# Shaping a minibinder against BUD32

The target is BUD32, a subunit of the EKC/KEOPS complex, from the fungal order Hypocreales; the sequence used may cover just one domain. The site is a largely hydrophobic helix face, with arginines toward one end and loops alongside. Every structure and binding outcome here is computed, so however plausible, none has been measured.

Target sequence: MADNSVEYPNVEYPGGFGIHDVIGYGNSSLLVLDSRTLETVTAIKKPLDANGALHVDRERQIYERFARQGGHGGLLKYYGTVENGIRLEYAARHDLDTPDVIEQPLHVRRRWIMQIAVALCFIHGAGVIHGDLRRANILVDDKLHAKVADFAGSSLDLSPLLIESPAFNPYYTPLSTKGDIYAFDQI

Starting binder, 66 residues: MELSEEDKRFIKELFKSLFSEDDPEFKEVIEEVKEEVKEELEEMEKKGIKVPSDFDESLGIIFPDL

Predicted complex (target, then binder):
């Protein structure tokens, strides 16, 4: 169980939720698990501050663009807005950066490559450039299908990318400065 | 719109991390993936979804011939 005892100032949880519902947080947003509003489990992504609101709004615009293009199975389902946040399909913390992922049968790994390639084509066809494509941003659902995720820093219609400075990652030289940033990237 | 060089690099690195050139099924996997991706893109074009103009060339770079 992740220890999430630190509460960010100026952040209110969605109604009926608290710190024990948090399943992730970053520099700009908080991810809250909602197992009680719909018949399926979903995640609510909320901004932490004004910069976070910009990122969450960009991701909202992008998911709404995907919906207008007919949707695609290589993306998380989008359930609309919730207060100043968005509701997305909950994928467990399974992503292509976990060690046991490469132990899957050949036909599963072959399918993942195909699914990712096709999803990128859909994404680009919708006028979106991901901008931070890496294994941690490819989620795997409970049926072992790959989904491209995390459009908070992405470009829509050639807008500038909103990619923050390199996040905490043990394989990168840290940017100067903020202890808060280091603690944030632990989950 | 063309796939970015960054996207092509990501797919290539991912393929290398998930498959070994020594895998006895390696050649079949490459050809099957190329064909399935091509078929999916043709279906997207039939639906009016825009696909990258350089995708066939990108497939050859991403999934090298056996």
């Amino acid at each position: 169980m992740a220890d999430n005892s630190v509460e960010y100032p100026n952040v209110e949880y969605p109604g009926g939720f608290g710190i024990h519902d948090v399943i992730g947080y970053g520099n700009s947003s908080l991810l809250v698990l909602d197992s009680r509003t719909l018949e399926t489990v979903t995640a609510i992504k909320k901004p932490l501050d004004a910069n976070g609101a910009l990122h969450v709004d960009r991701e909202r615009q992008i998911y709404e663009r995907f919906a207008r293009q007919g949707g695609h199975g290589g993306l998380l389902k989008y359930y609309g807005t919730v207060e100043n946040g968005i509701r997305l399909e909950y994928a467990a913390r399974h992503d292509l950066d976990t060690p046991d992922v490469i132990e899957q049968p050949l036909h599963v790994r072959r399918r993942w490559i195909m699914q990712i390639a096709v999803a990128l084509c859909f994404i680009h066809g919708a006028g979106v450039i991901h901008g931070d494509l890496r294994r941690a941003n490819i989620l795997v659902d409970d049926k072992l299908h790959a989904k491209v995720a995390d459009f908070a820093g992405s470009s829509l219609d050639l807008s500038p990318l909103l990619i923050e400075s390199p996040a905490f990652n043990p394989y990168y030289t840290p940017l100067s400065t903020k202890g808060d940033i280091y603690a944030f990237d632990q989950i | 719109m063309e796939l970015s060089e960054e996207d092509k690099r990501f797919i290539k690195e991912l393929f290398k991390s998930l498959f070994s050139e020594d895998d006895p099924e390696f050649k079949e996997v490459i050809e099957e993936v190329k064909e399935e991706v091509k078929e999916e893109l043709e279906e997207m074009e039939k639906k009016g979804i825009k696909v990258p103009s350089d995708f066939d060339e990108s497939l050859g770079i991403i999934f090298p011939d056996l």

Each candidate edits the best design so far, called the incumbent, and is compared with it. All edits are in the binder.

## Around the target's F122 and H124

Were the binder to carry I49M, how would it fare against the incumbent? Likely worse. Binder I49 rests on the target's F122 from a loop, and with methionine the complex has no reliable modelled arrangement. A flexible chain may brace that ring less well than branched isoleucine.

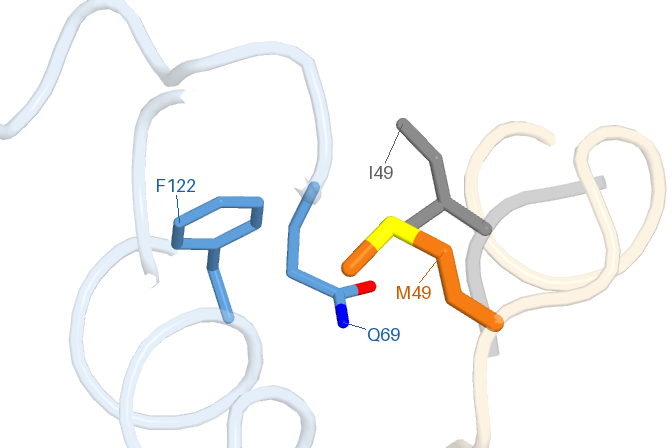
I49M near target Q69 and F122, with the old side chain gray, the new one orange and target residues blue. These views use one predicted model apiece and draw its polar contacts as dashes; only those that persist from model to model count as bonds in the text.

What is the predicted effect of M44I on binding? Negative. Binder M44, in the second helix, also leans on target F122, and the variant's placement is uncertain. Isoleucine has less reach and branches close to the backbone, which may suit this helical position poorly.

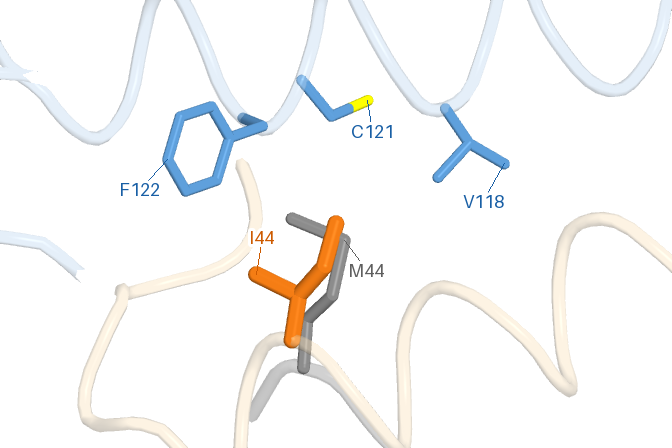
M44I laid onto the earlier design's pose, with target V118, C121 and F122.

Suppose we need a binder at least as good as the incumbent: does M1N clear that bar? Yes, it is predicted to roughly match it. Binder M1 lies against target H124, whereas asparagine only grazes H124 and G125. The hydrogen bond from binder S17 to target R135 also disappears, so neither contact seems essential. With no gain, M1 stays.

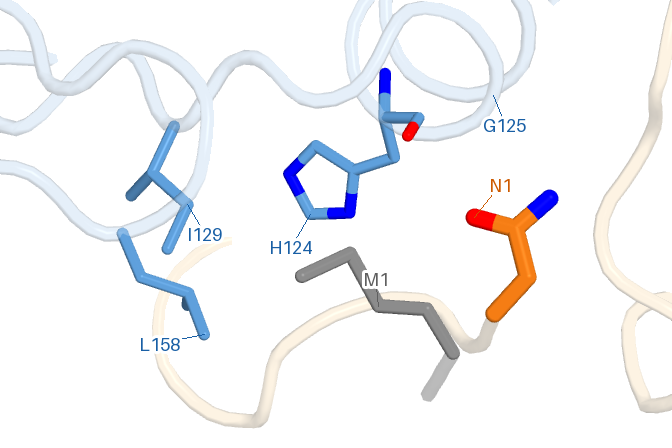
M1N with target H124, G125, I129 and L158.

## Within the binder's main helices

How would a binder with S17P compare? Likely worse. Binder S17 hydrogen-bonds to target R135, and the proline variant cannot be placed with confidence. Since that bond was just lost without evident cost, the likelier cause is proline itself, which lacks the backbone NH a helix relies on.

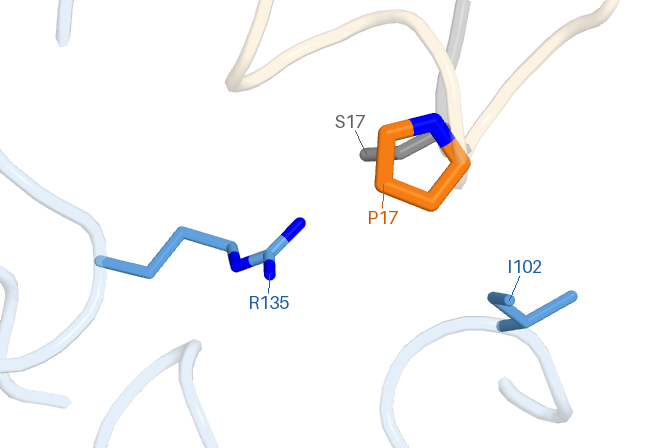
S17P with target I102 and R135.

What does V37Q do to predicted binding? The effect is strongly negative. Binder V37 sits in the second helix against target M114 and A117, and glutamine leaves no dependable pose. A longer, polar side chain probably fits badly on this close, greasy surface.

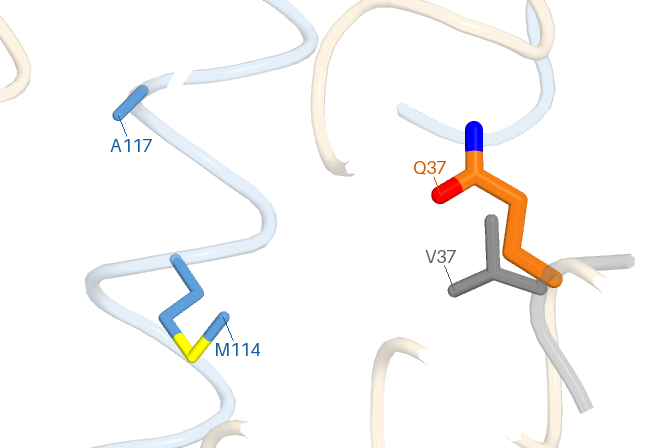
V37Q with target M114 and A117.

## The amino terminus and the second helix

Does S4T at least equal the incumbent? Yes, and it is predicted to surpass it. Binder S4, just before the first helix, only brushes target H124, while threonine settles against both H124 and I129. Its extra methyl group plausibly supplies that packing. T4 is carried forward.

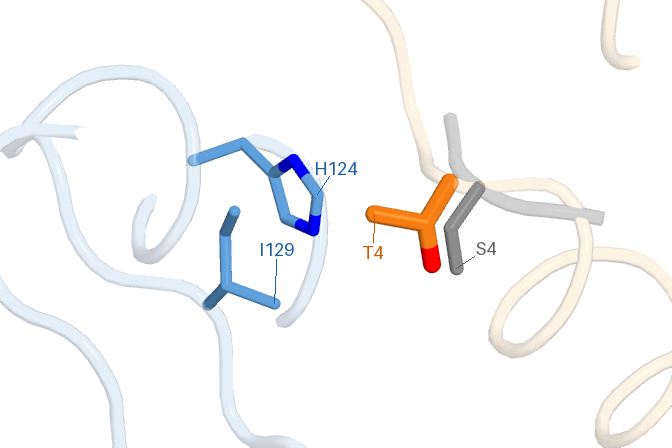
S4T with target H124 and I129.

Were the binder to carry L3M and E40K together, how would it fare? Likely better, and both edits are kept. Binder L3 touches target L120, C121 and H124; methionine retains C121 and H124. In the second helix, binder K40 lies against target V118 as the glutamate did, with the opposite charge. These contacts do not explain the gain, and neither edit can claim it alone.

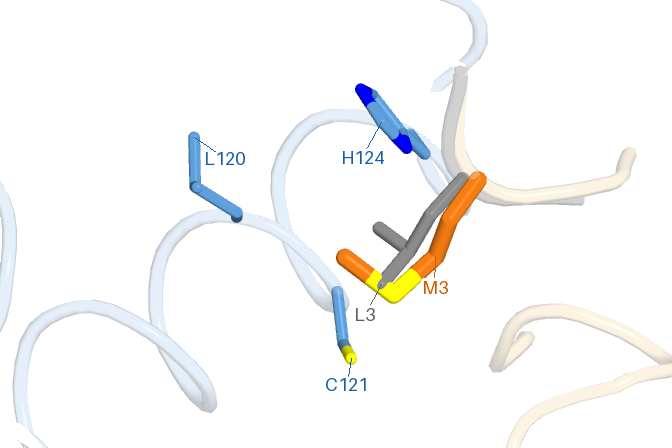
L3M with target L120, C121 and H124.

What is the expected effect of D7K with E36S? Strongly negative. Binder D7, in the first helix, hydrogen-bonds to target H124 and touches L133, while binder E36 forms a salt bridge with target R110. The variant has no trustworthy pose. Lysine may crowd its site, and serine cannot form a salt bridge, but the two effects cannot be separated.

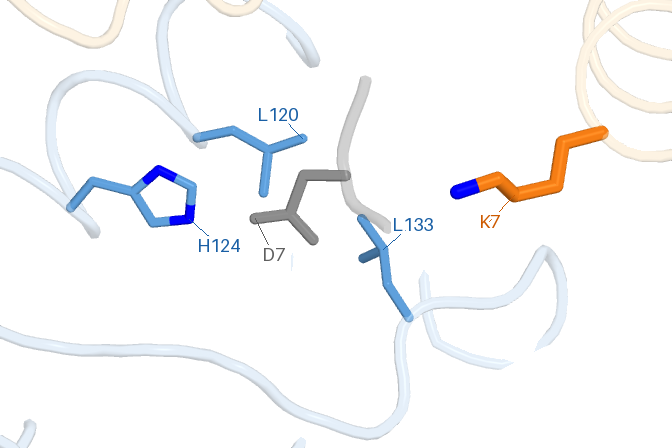
D7K laid onto the earlier design's pose, with target L120, H124 and L133.

## Along the target's helical face

Does L18V hold its own against the incumbent? No, it is predicted to fall far short. Like leucine, valine at the end of the binder's first helix touches target R109 and I113 and keeps a backbone hydrogen bond to R109. Elsewhere, binder F19 gains target I113, while binder M3 loses target C121 and binder V37 loses target A117. The local contacts do not explain so large a drop; perhaps the shorter side chain fills the space poorly and shifts the binder.

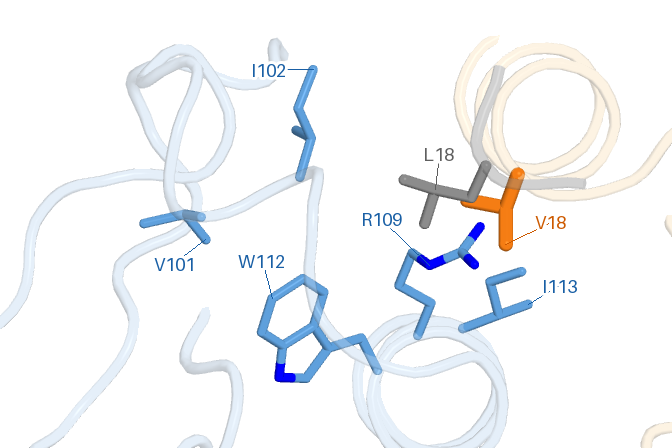
L18V with target V101, I102, R109, W112 and I113.

How would the binder fare with V29D and E36W? Likely far worse. Binder V29, in the second helix, packs against target L106 and R110, which aspartate scarcely reaches. Tryptophan trades binder E36's salt bridge with target R110 for contact with M114 and V118. Binder M3 and T4 also lose target C121 and I129, respectively. Either edit, or both, could be responsible.

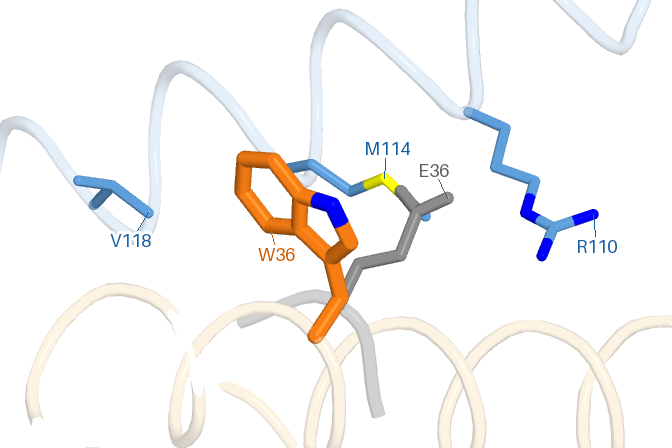
E36W with target R110, M114 and V118.

What is the predicted effect of D7S? Positive, so S7 joins the incumbent. Serine keeps the aspartate's hydrogen bond to target H124 and touches L120 in place of L133. Neighbouring binder E6 now hydrogen-bonds to the backbone of target G131 and D132, although binder V37 loses target A117. A small, neutral residue may let the helix settle closer to this loop, a reading consistent with the earlier pair containing the long lysine.

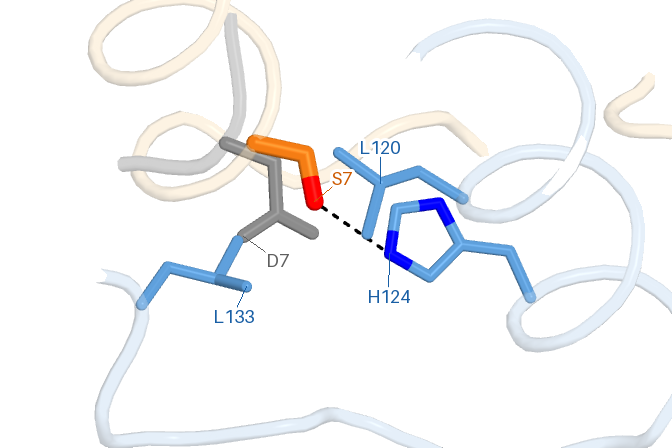
D7S with target L120, H124 and L133.

Does the pair L18E and V33E meet the incumbent's standard? No, it is expected to fall far below it. Binder L18 nestles among target I102, R109 and I113, and binder V33 against target R110 and M114. With glutamates, no convincing pose emerges. Nearby arginines might seem to invite acids, but burying charge here probably costs more than it returns. Neither edit is tested alone.

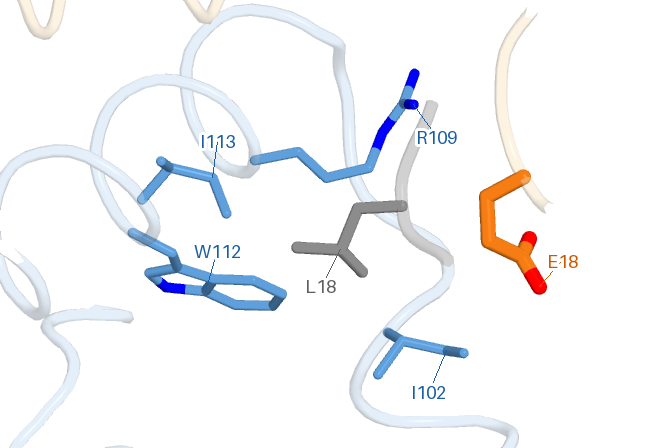
L18E laid onto the earlier design's pose, with target I102, R109, W112 and I113.

## The hydrophobic seam and its edges

Were the binder to carry L41V and K50P, how would it compare? Likely better, and both are carried forward. Binder V41 keeps the leucine's contact with target C121. In the loop after the second helix, binder K50 touches target G125, and proline adds Q69. Binder M1, V33 and V37 gain target L158, I113 and A117, respectively, while binder S7 loses target L120. Proline may steady the loop and valine may allow closer seating, though the credit cannot be divided.

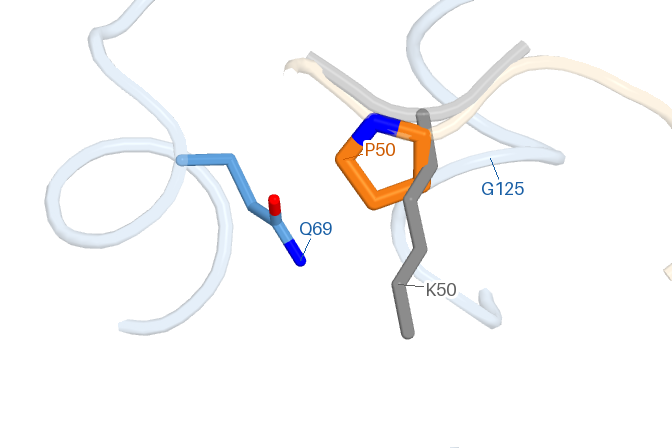
K50P with target Q69 and G125.

What is the predicted effect of V33I? Neutral, so V33 stays. Valine in the binder's second helix meets target R110, I113 and M114, and isoleucine keeps R110 and I113. Binder M1 also loses target L158. The position seems to tolerate a slightly larger hydrophobic side chain without profiting from it.

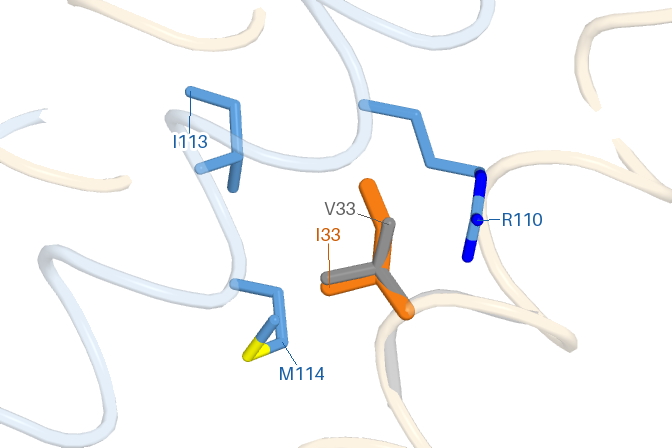
V33I with target R110, I113 and M114.

Does F10Y with V37T match or beat the incumbent? No, it is predicted to be far worse. Binder F10, in the first helix, lies among target I116, L133, R134 and I138, and tyrosine keeps only L133 and R134. Binder V37 touches target M114, A117 and V118, and threonine keeps only V118. Each edit brings a hydroxyl into mostly nonpolar surroundings, so either may contribute.

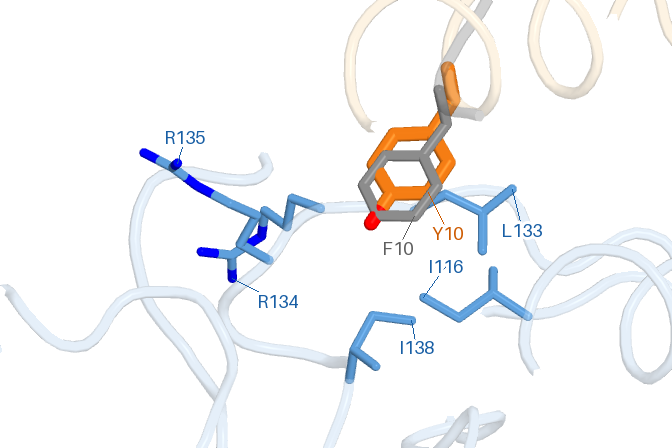
F10Y with target I116, L133, R134, R135 and I138.

## What this target wants

The best design overall carries L3M, S4T, D7S, E40K, L41V and K50P. It is predicted to bind far better than the starting binder, with a confidently modelled interface.

Final binder: MEMTEESKRFIKELFKSLFSEDDPEFKEVIEEVKEEVKEKVEEMEKKGIPVPSDFDESLGIIFPDL

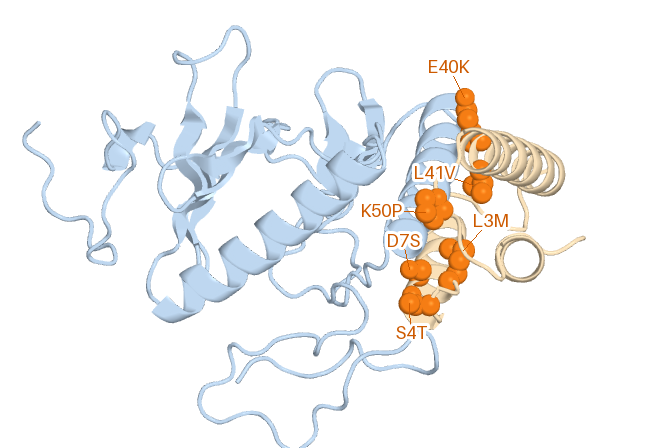
The final complex, with the target pale blue, the binder pale orange and side chains that differ from the start as orange spheres.

The predictions favor a nonpolar core on the target's helix. Binder L18 beside target R109 and I113, and binder V37 against target M114 and A117, have the clearest support, since a single edit at either is very costly. Binder position 33 accepts valine or isoleucine, and target F122 is best served, among the options tried, by binder M44 and I49. Binder F10 and V29 look worth keeping, though they change only in pairs. The same caution applies to binder E36, whose salt bridge is absent from the final model, where binder E32 pairs with target R110.

Near target H124, the predictions favor small polar side chains: threonine at binder position 4 and serine at 7. Binder M3 with K40, and V41 with P50, are supported only as pairs. They argue against shortening binder L18, placing polar or charged groups in the hydrophobic seam, and putting proline at position 17 of the first helix.